Nanobody designs against a phosphopantetheine-binding protein from Alphaproteobacteria

Target sequence: MTTEIETKVISAIVELLDMDDASAVTSKTRIEDDLGIDSGLLLELFMMLEEQVPDLEIEPAELRPEQFATVESFAALIQSCTKEKVPA

Starting nanobody, numbered sequentially along the chain: QVQLQESGGGLVQAGGSLRLSCAASGRTESLKVMGWFRQAPGKEREFVAAISVRLGLSYDADSVKGRFAISRDNAKNTVYLQMNSLKPEDTAVYYCAAGTGKPGITSPEYYAYWGQGTQVTVSS

Backbone model:
Amino acid sequence: MTTEIETKVISAIVELLDMDDASAVTSKTRIEDDLGIDSGLLLELFMMLEEQVPDLEIEPAELRPEQFATVESFAALIQSCTKEKVPA
Amino acid sequence: QVQLQESGGGLVQAGGSLRLSCAASGRTESLKVMGWFRQAPGKEREFVAAISVRLGLSYDADSVKGRFAISRDNAKNTVYLQMNSLKPEDTAVYYCAAGTGKPGITSPEYYAYWGQGTQVTVSS
């Protein structure tokens, strides 16, 4: 199942890598192993998603590599980082 | 506009440490990334490290991974480069850079603002 955030992740990857066709990227696609996105490109990917996902907040010290191993794990991480508990 | 001022360079023995600072001033609200590049004599400017201003995520070049660490002071528009286990091949002018744009954080042409550079010399 492709979520709204997964769709944004795939679009950002397609733009970042200047791909002709997004159909090669699925929820199971491995970000580093399949796409060659190293930590530098991953930082750029995060910055692209910051523009498209409102209220994205990251705690860098709590990030772990398995959270961005695949498209779906990365999208889940992004989704969890948009659930900011705002003081009322 | 944005002004960048480096400090902390100098002469150090191999195996030693230095900490570079870069203070940003002016209209810094548009900055999205800050980083460090270096240039040794006769060589092209080389990416060292970068940090996302808002997200705080960082990336280090392979040549310095594990030895250098970039960080940012959240309360000030200042980034630091902690350089440990320095080697003679780290000798270079180190430049602070800041960008407002999209991808290309390892490419100098994507950074709009540059400091004057600070010399780091590592003797054997």
């Amino acid at each position: 199942m492709t979520t709204e955030i997964e769709t944004k992740v795939i679009s950002a990857i397609v733009e970042l890598l200047d791909m002709d066709d997004a159909s090669a990227v699925t929820s199971k696609t491995r970000i580093e192993d399949d796409l060659g996105i190293d930590s530098g490109l991953l930082l750029e990917l995060f910055m692209m998603l910051e523009e498209q996902v409102p209220d994205l907040e990251i705690e860098p010290a709590e990030l772990r590599p398995e959270q961005f191993a695949t498209v779906e794990s990365f999208a889940a991480l992004i989704q969890s980082c948009t659930k900011e508990k705002v003081p009322a | 506009q944005v002004q960048l001022q480096e400090s902390g360079g100098g002469l150090v023995q191999a195996g030693g440490s230095l900490r570079l600072s870069c203070a940003a001033s002016g209209r810094t609200e548009s900055l999205k990334v800050m980083g460090w590049f270096r240039q040794a004599p006769g060589k092209e400017r080389e990416f060292v490290a970068a940090i996302s201003v808002r997200l705080g995520l960082s990336y280090d070049a392979d040549s310095v991974k594990g030895r250098f660490a970039i960080s940012r002071d959240n309360a000030k528009n200042t980034v630091y480069l902690q350089m440990n286990s320095l080697k003679p091949e780290d000798t270079a002018v180190y430049y602070c850079a800041a960008g407002t744009g999209k991808p290309g954080i390892t490419s100098p042409e994507y950074y709009a603002y540059w400091g004057q550079g600070t010399q780091v010399t590592v003797s054997s």

All structures and binding effects described here were computed, not measured.

Design 1. Binder proline 103 and serine 107, both in CDR3, were mutated to arginine. Pro103 had packed against target Leu16, Glu44 and Met48; Ser107 had no steady contact. Predicted binding was stronger, and this became the incumbent, the design to beat. Arg103 kept Leu16, hydrogen-bonded to its backbone and formed a salt bridge with Glu44, while binder Lys102 gained packing on target Met47, Met48 and Glu51. Arg107 made no steady contact, so Arg103 probably mattered more.

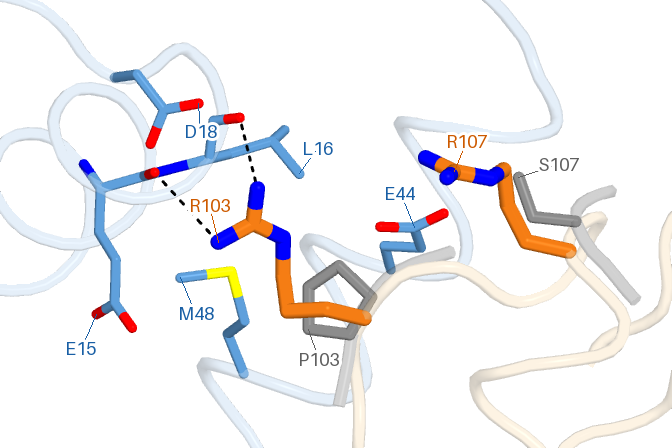
Proline 103 and serine 107 to arginine near target Leu16, Glu44 and Met48, with old side chains gray, new ones orange and target residues blue. Only one of the repeated predictions is pictured each time, with dashes for its possible hydrogen bonds; the text follows the consensus of the predictions, so the two can differ.

Design 2. Arginine 54 in CDR2 was changed to leucine, and glycine 104 in CDR3 to proline. Arg54 had salt-bridged target Glu50 and hydrogen-bonded to the target Leu56 backbone; Gly104's backbone had bonded to target Glu44. The pair was predicted to be very harmful, and no reliable pose emerged. Leucine lacks charge and proline lacks a backbone NH, so either could have removed a polar anchor.

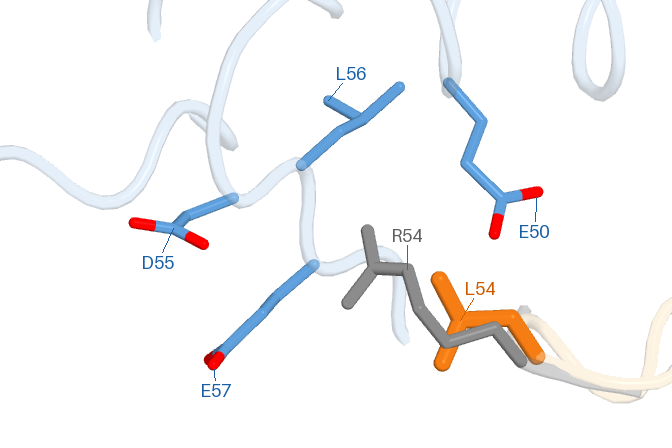
Arginine 54 to leucine beside target Glu50 and Leu56.

Design 3. Binder leucine 55 in CDR2, which lay against target Phe46 and Glu50, went to phenylalanine, and glycine 104, the backbone partner of target Glu44, to serine. This design was far inferior by the score and could not be placed with confidence. The ring may have fitted poorly, but serine's share was unknown.

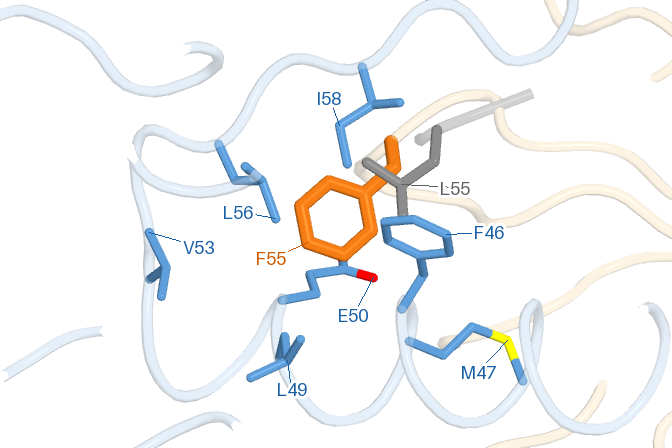
Leucine 55 to phenylalanine among target Phe46, Met47, Glu50 and Ile58.

Design 4. Valine 33 in CDR1, which grazed target Met47, became threonine, and leucine 55, on target Phe46 and Glu50, became serine. Predicted binding weakened. Thr33 still grazed Met47, Ser55 hydrogen-bonded to Glu50, and binder Arg54 traded its Glu50 salt bridge for a bond to that residue's backbone. The new polar contacts, including a salt bridge from binder Lys32 to target Glu51, apparently did not repay the losses.

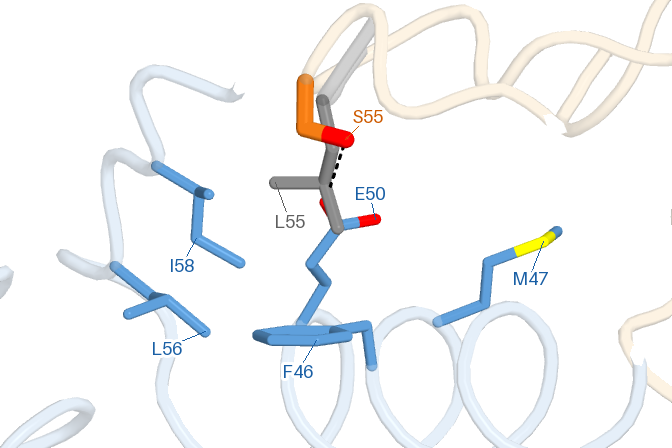
Leucine 55 to serine near target Phe46 and Glu50.

Design 5. Leucine 57 in CDR2 was mutated to proline, and arginine 103 to lysine. Leu57 had sat among target Leu43, Phe46, Ile58 and Pro60, and Arg103 had held target Leu16 and Glu44. Predicted binding was much weaker, with no dependable pose. Proline seemed the likelier cause, since it shortens the side chain and constrains the loop, whereas lysine keeps the charge.

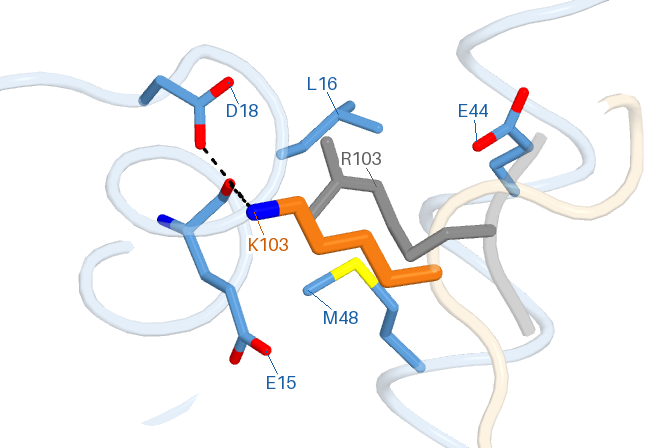
Arginine 103 to lysine near target Leu16 and Glu44.

Design 6. Serine 52 in CDR2, resting on target Met47, went to glutamate, and arginine 54, paired with target Glu50, to leucine. The mutations were predicted to be very harmful, and the binder's placement was uncertain. Adding a negative charge while removing a positive one probably suited this acidic surface badly.

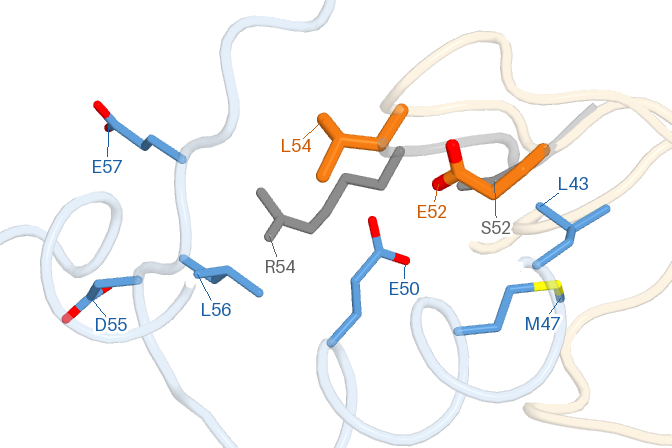
Serine 52 to glutamate and arginine 54 to leucine near target Met47 and Glu50.

Design 7. Glycine 56 in CDR2, which brushed target Pro60, became phenylalanine, and glycine 104, bonded to target Glu44, became aspartate. By the score this was far inferior, and it lacked a trustworthy pose. Aspartate may have repelled Glu44, or phenylalanine may have strained CDR2.

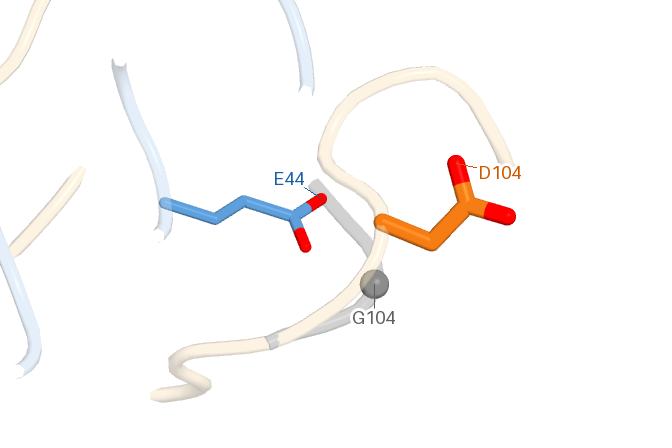
Glycine 104 to aspartate beside target Glu44.

Design 8. Leucine 31 in CDR1 was changed to isoleucine, and lysine 102 in CDR3 to proline. Leu31 had no steady contact; Lys102 had packed on target Met47, Met48 and Glu51 and salt-bridged the last. The pair was predicted to be helpful and became the incumbent. Pro102 kept that packing without the salt bridge, binder Val33 settled onto Met47, and Ile31 stayed off the interface. Proline plausibly stiffened the loop while offering the methionines a nonpolar ring.

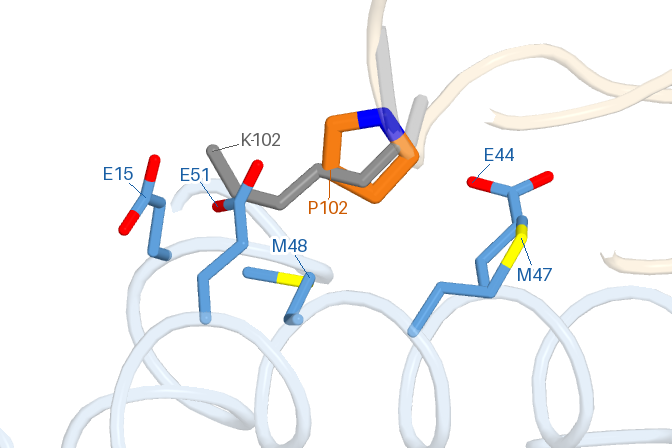
Lysine 102 to proline beside target Met47, Met48 and Glu51.

Design 9. Valine 33, on target Met47, went to alanine, and proline 102, on target Met47, Met48 and Glu51, to serine. The result was inferior by the score. Ala33 hardly reached Met47, and Ser102 kept both methionines and hydrogen-bonded to Glu51. Binder Lys32 salt-bridged Glu51, but binder Leu55 lost target Leu56. Thinner nonpolar packing probably outweighed the polar gains.

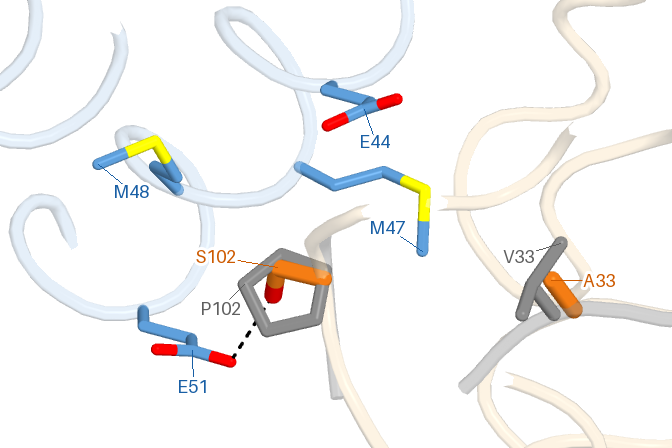
Valine 33 to alanine and proline 102 to serine near target Met47, Met48 and Glu51.

Design 10. Arginine 54 became lysine, tyrosine 59 in CDR2 became leucine, and glycine 104 became tyrosine. On the target, Arg54 had held Glu50 and the Leu56 backbone, Tyr59 had covered Ser39 and Gly40, and Gly104 had bonded to Glu44. Predicted binding strengthened, making this the incumbent. The new residues kept those contacts except the Leu56 bond, and binder Arg103 lost a bond to the target Glu15 backbone. The contacts did not explain the gain, but position 104 evidently had room for a large side chain.

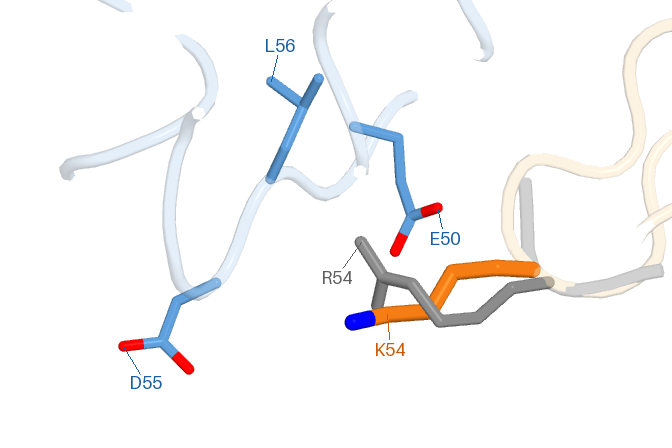
Arginine 54 to lysine near target Glu50 and Leu56.

Design 11. Glycine 56, at the edge of target Pro60, was mutated to leucine, and tyrosine 104, bonded through its backbone to target Glu44, to proline. Predicted binding was far weaker. Pro104 only skimmed Glu44, as expected without a backbone NH to donate. Binder Leu56 still just reached Pro60, but its neighbors Leu55 and Leu57 lost target Leu56 and Ile58 respectively, so both loops may have suffered.

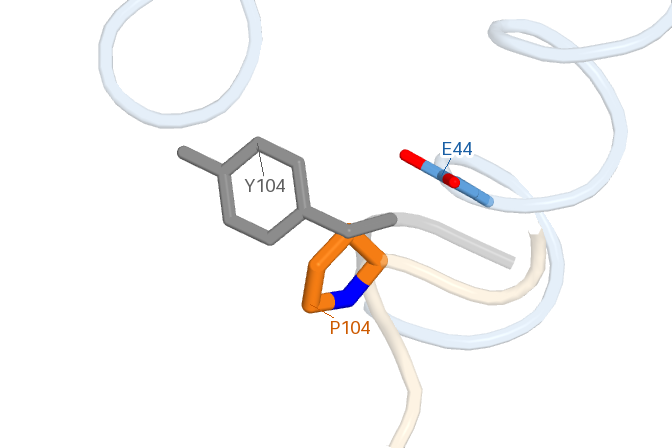
Tyrosine 104 to proline beside target Glu44.

Design 12. Leucine 55 went to tyrosine, and glycine 56 to aspartate. Leu55 had by now nestled among target Phe46, Met47, Glu50, Leu56 and Ile58, while Gly56 brushed target Pro60. The combination was predicted to be very harmful. Tyr55 kept Glu50 and Ile58 and bonded to the Leu56 backbone but left Phe46 and Met47; Asp56 had no steady contact. The ring probably fitted this hollow less well than leucine.

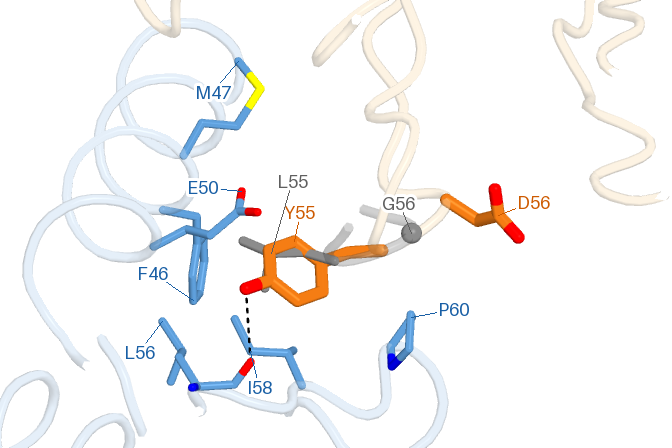
Leucine 55 to tyrosine and glycine 56 to aspartate near target Phe46, Glu50, Ile58 and Pro60.

Design 13. Leucine 57, among target Leu43, Phe46, Ile58 and Pro60, was changed to tyrosine, and proline 102, on target Met47, Met48 and Glu51, to asparagine. The score placed this design far below the incumbent. Tyr57 exchanged Ile58 and Pro60 for target Leu63, and Asn102 lost Glu51. Both displaced packing and lost rigidity could have contributed.

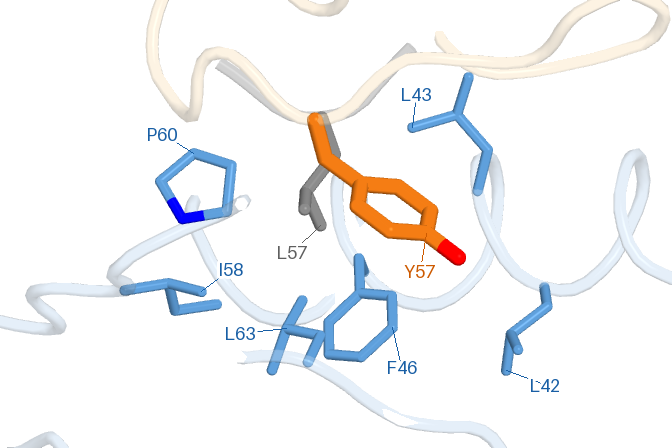
Leucine 57 to tyrosine among target Leu43, Phe46, Ile58, Pro60 and Leu63.

Design 14. Serine 52 became threonine, leucine 57 isoleucine, and arginine 103 tryptophan. On the target, Ser52 had touched Met47, Leu57 the patch around Phe46, and Arg103 Leu16, Glu44 and Met48. Predicted binding was much weaker, and no credible pose was found. Tryptophan could not replace the Glu44 salt bridge, though branching near the backbone at 52 and 57 may also have hurt.

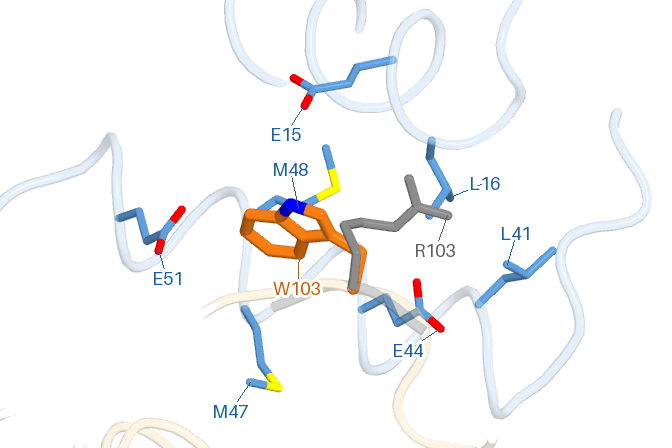
Arginine 103 to tryptophan, overlaid on the incumbent's pose, near target Leu16, Glu44 and Met48.

Design 15. Valine 33, on target Met47, went to phenylalanine, and leucine 55, in the hollow by target Phe46, to valine. This was far inferior by the score. Phe33 kept Met47, but Val55 touched only target Ile58, which binder Leu57 lost. Binder Lys54 gained a bond to the target Leu56 backbone. Valine was probably too short to fill the hollow.

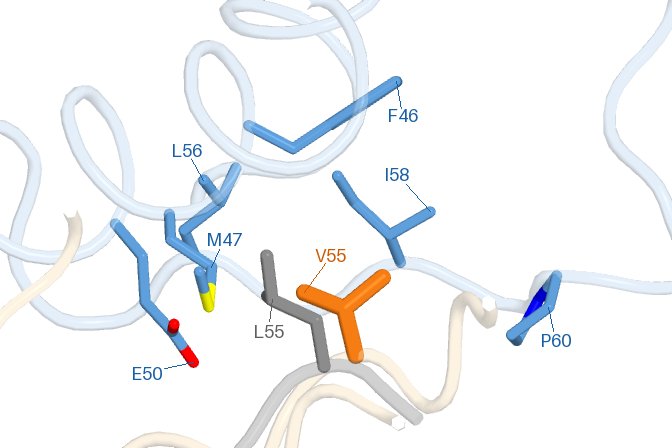
Leucine 55 to valine near target Phe46, Met47 and Ile58.

Design 16. Serine 52, on target Met47, was mutated to proline, and leucine 55, in the Phe46 hollow of the target, to tyrosine. The pair was predicted to be very harmful. Pro52 added target Leu43, while Tyr55 hydrogen-bonded to target Glu50 and the Phe46 backbone and reached Pro60. Binder Leu57 lost Phe46 and Ile58, and binder Leu59 lost target Ser39. CDR2 seemed to have shifted, sacrificing established packing for new contacts.

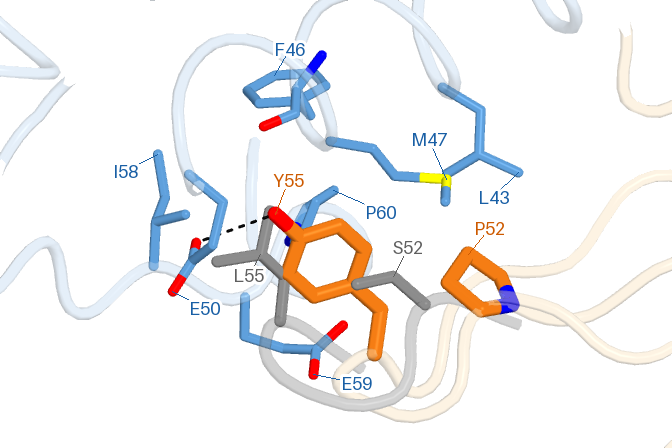
Serine 52 to proline and leucine 55 to tyrosine near target Leu43, Phe46, Met47 and Glu50.

Design 17. Proline 102, on target Met47, Met48 and Glu51, became serine, and arginine 103, on target Leu16, Glu44 and Met48, became lysine. Predicted binding was weaker. Ser102 again hydrogen-bonded to Glu51, while Lys103 left Glu44 for target Asp18 and the Glu15 backbone. Keeping the charge had not kept the partner, which may have added to the cost of losing proline.

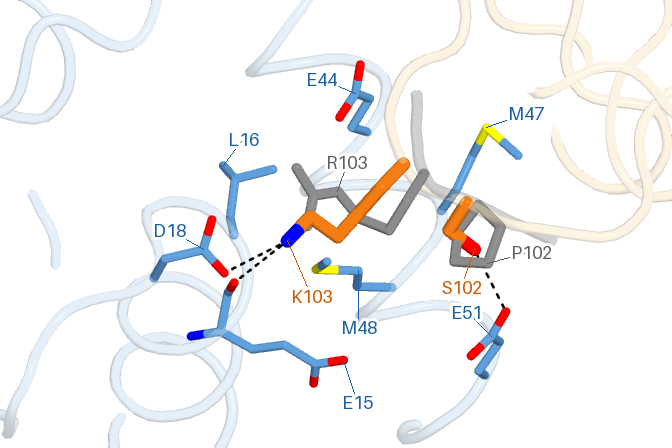
Proline 102 to serine and arginine 103 to lysine near target Asp18, Glu44 and Glu51.

Design 18. Leucine 55 went to valine, serine 58 in CDR2 to threonine, and arginine 103 to lysine. Leu55 had filled the target's Phe46 hollow, Ser58 had grazed target Leu43, and Arg103 had salt-bridged target Glu44. By the score the design was far inferior. Val55 kept only target Glu50 and Ile58, Lys103 again turned to target Asp18, and Thr58 still grazed Leu43. Binder Lys54 lost its salt bridge and binder Leu57 lost Ile58, suggesting that both loops had loosened.

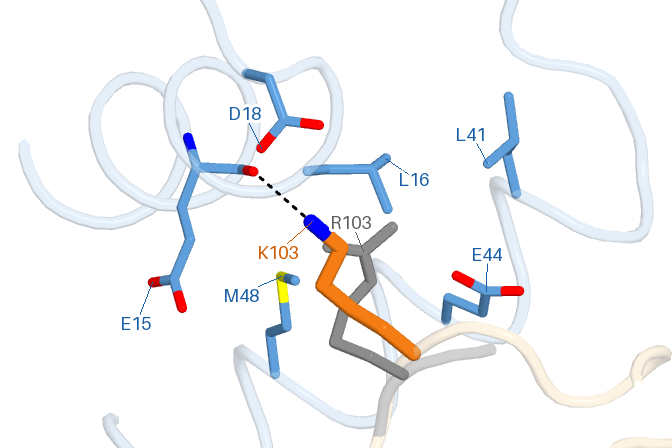
Arginine 103 to lysine near target Glu15, Asp18 and Glu44.

Design 19. Lysine 32 in CDR1, lightly touching target Met47, Glu50 and Glu51, was changed to methionine, and serine 58, skimming target Leu43, to alanine. The pair was predicted to be harmless but no help, so the incumbent stayed. Met32 packed on Met47 and Glu51, and Ala58 still skimmed Leu43. That gain was perhaps offset as binder Lys54 lost its salt bridge and binder Leu57 lost target Ile58.

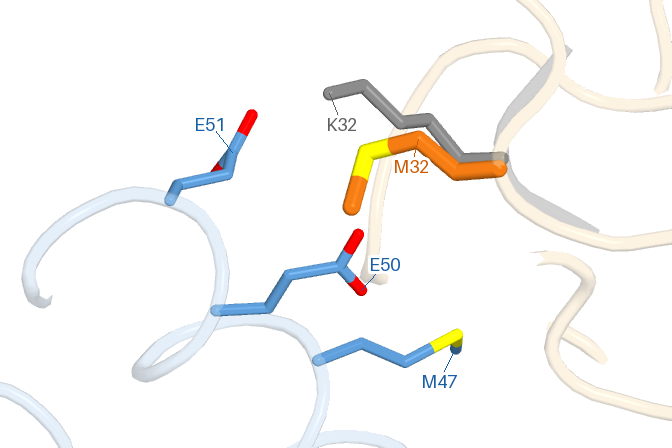
Lysine 32 to methionine near target Met47, Glu50 and Glu51.

Design 10 was the best overall, with a confidently modelled interface and much stronger predicted binding than the start. It carried Ile31, Lys54, Leu59, Pro102, Arg103, Tyr104 and Arg107.

Final sequence: QVQLQESGGGLVQAGGSLRLSCAASGRTESIKVMGWFRQAPGKEREFVAAISVKLGLSLDADSVKGRFAISRDNAKNTVYLQMNSLKPEDTAVYYCAAGTGPRYITRPEYYAYWGQGTQVTVSS

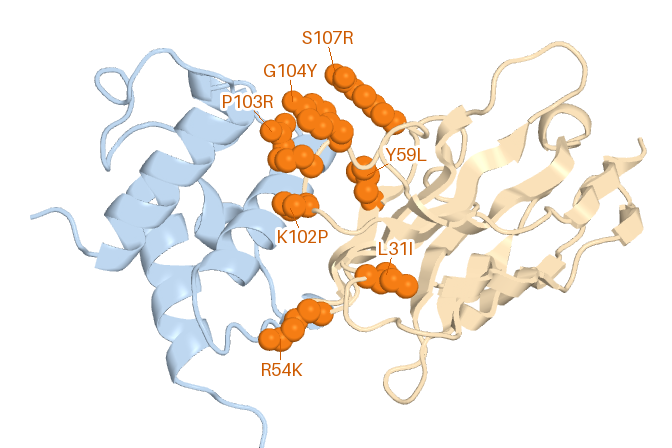
The final complex, with the target pale blue, the binder pale orange and the mutated side chains as orange spheres.

The predictions favored a binder that covered the nonpolar helical surface at target Leu43, Phe46, Met47 and Met48 and paired with the flanking glutamates. In CDR2, they favored leucine at 55 and 57 to pack around target Phe46 and Ile58, a positive side chain at 54 for target Glu50, serine at 52 and glycine at 56. Binder Val33 and Pro102 supplied compact packing on the target methionines, and Leu59 covered target Ser39 and Gly40. Target Glu44 was best served by arginine at 103 and backbone hydrogen bonds from binder 104 and Ile105, with tyrosine accepted at 104.

The predictions disfavored shorter, polar or aromatic replacements for the two central leucines, proline at 104, polar residues in place of Pro102, and new acidic side chains near this acidic face. Extra hydrogen bonds did not rescue lost packing. Every mutation was tested alongside others, so these single-position preferences remain inferences.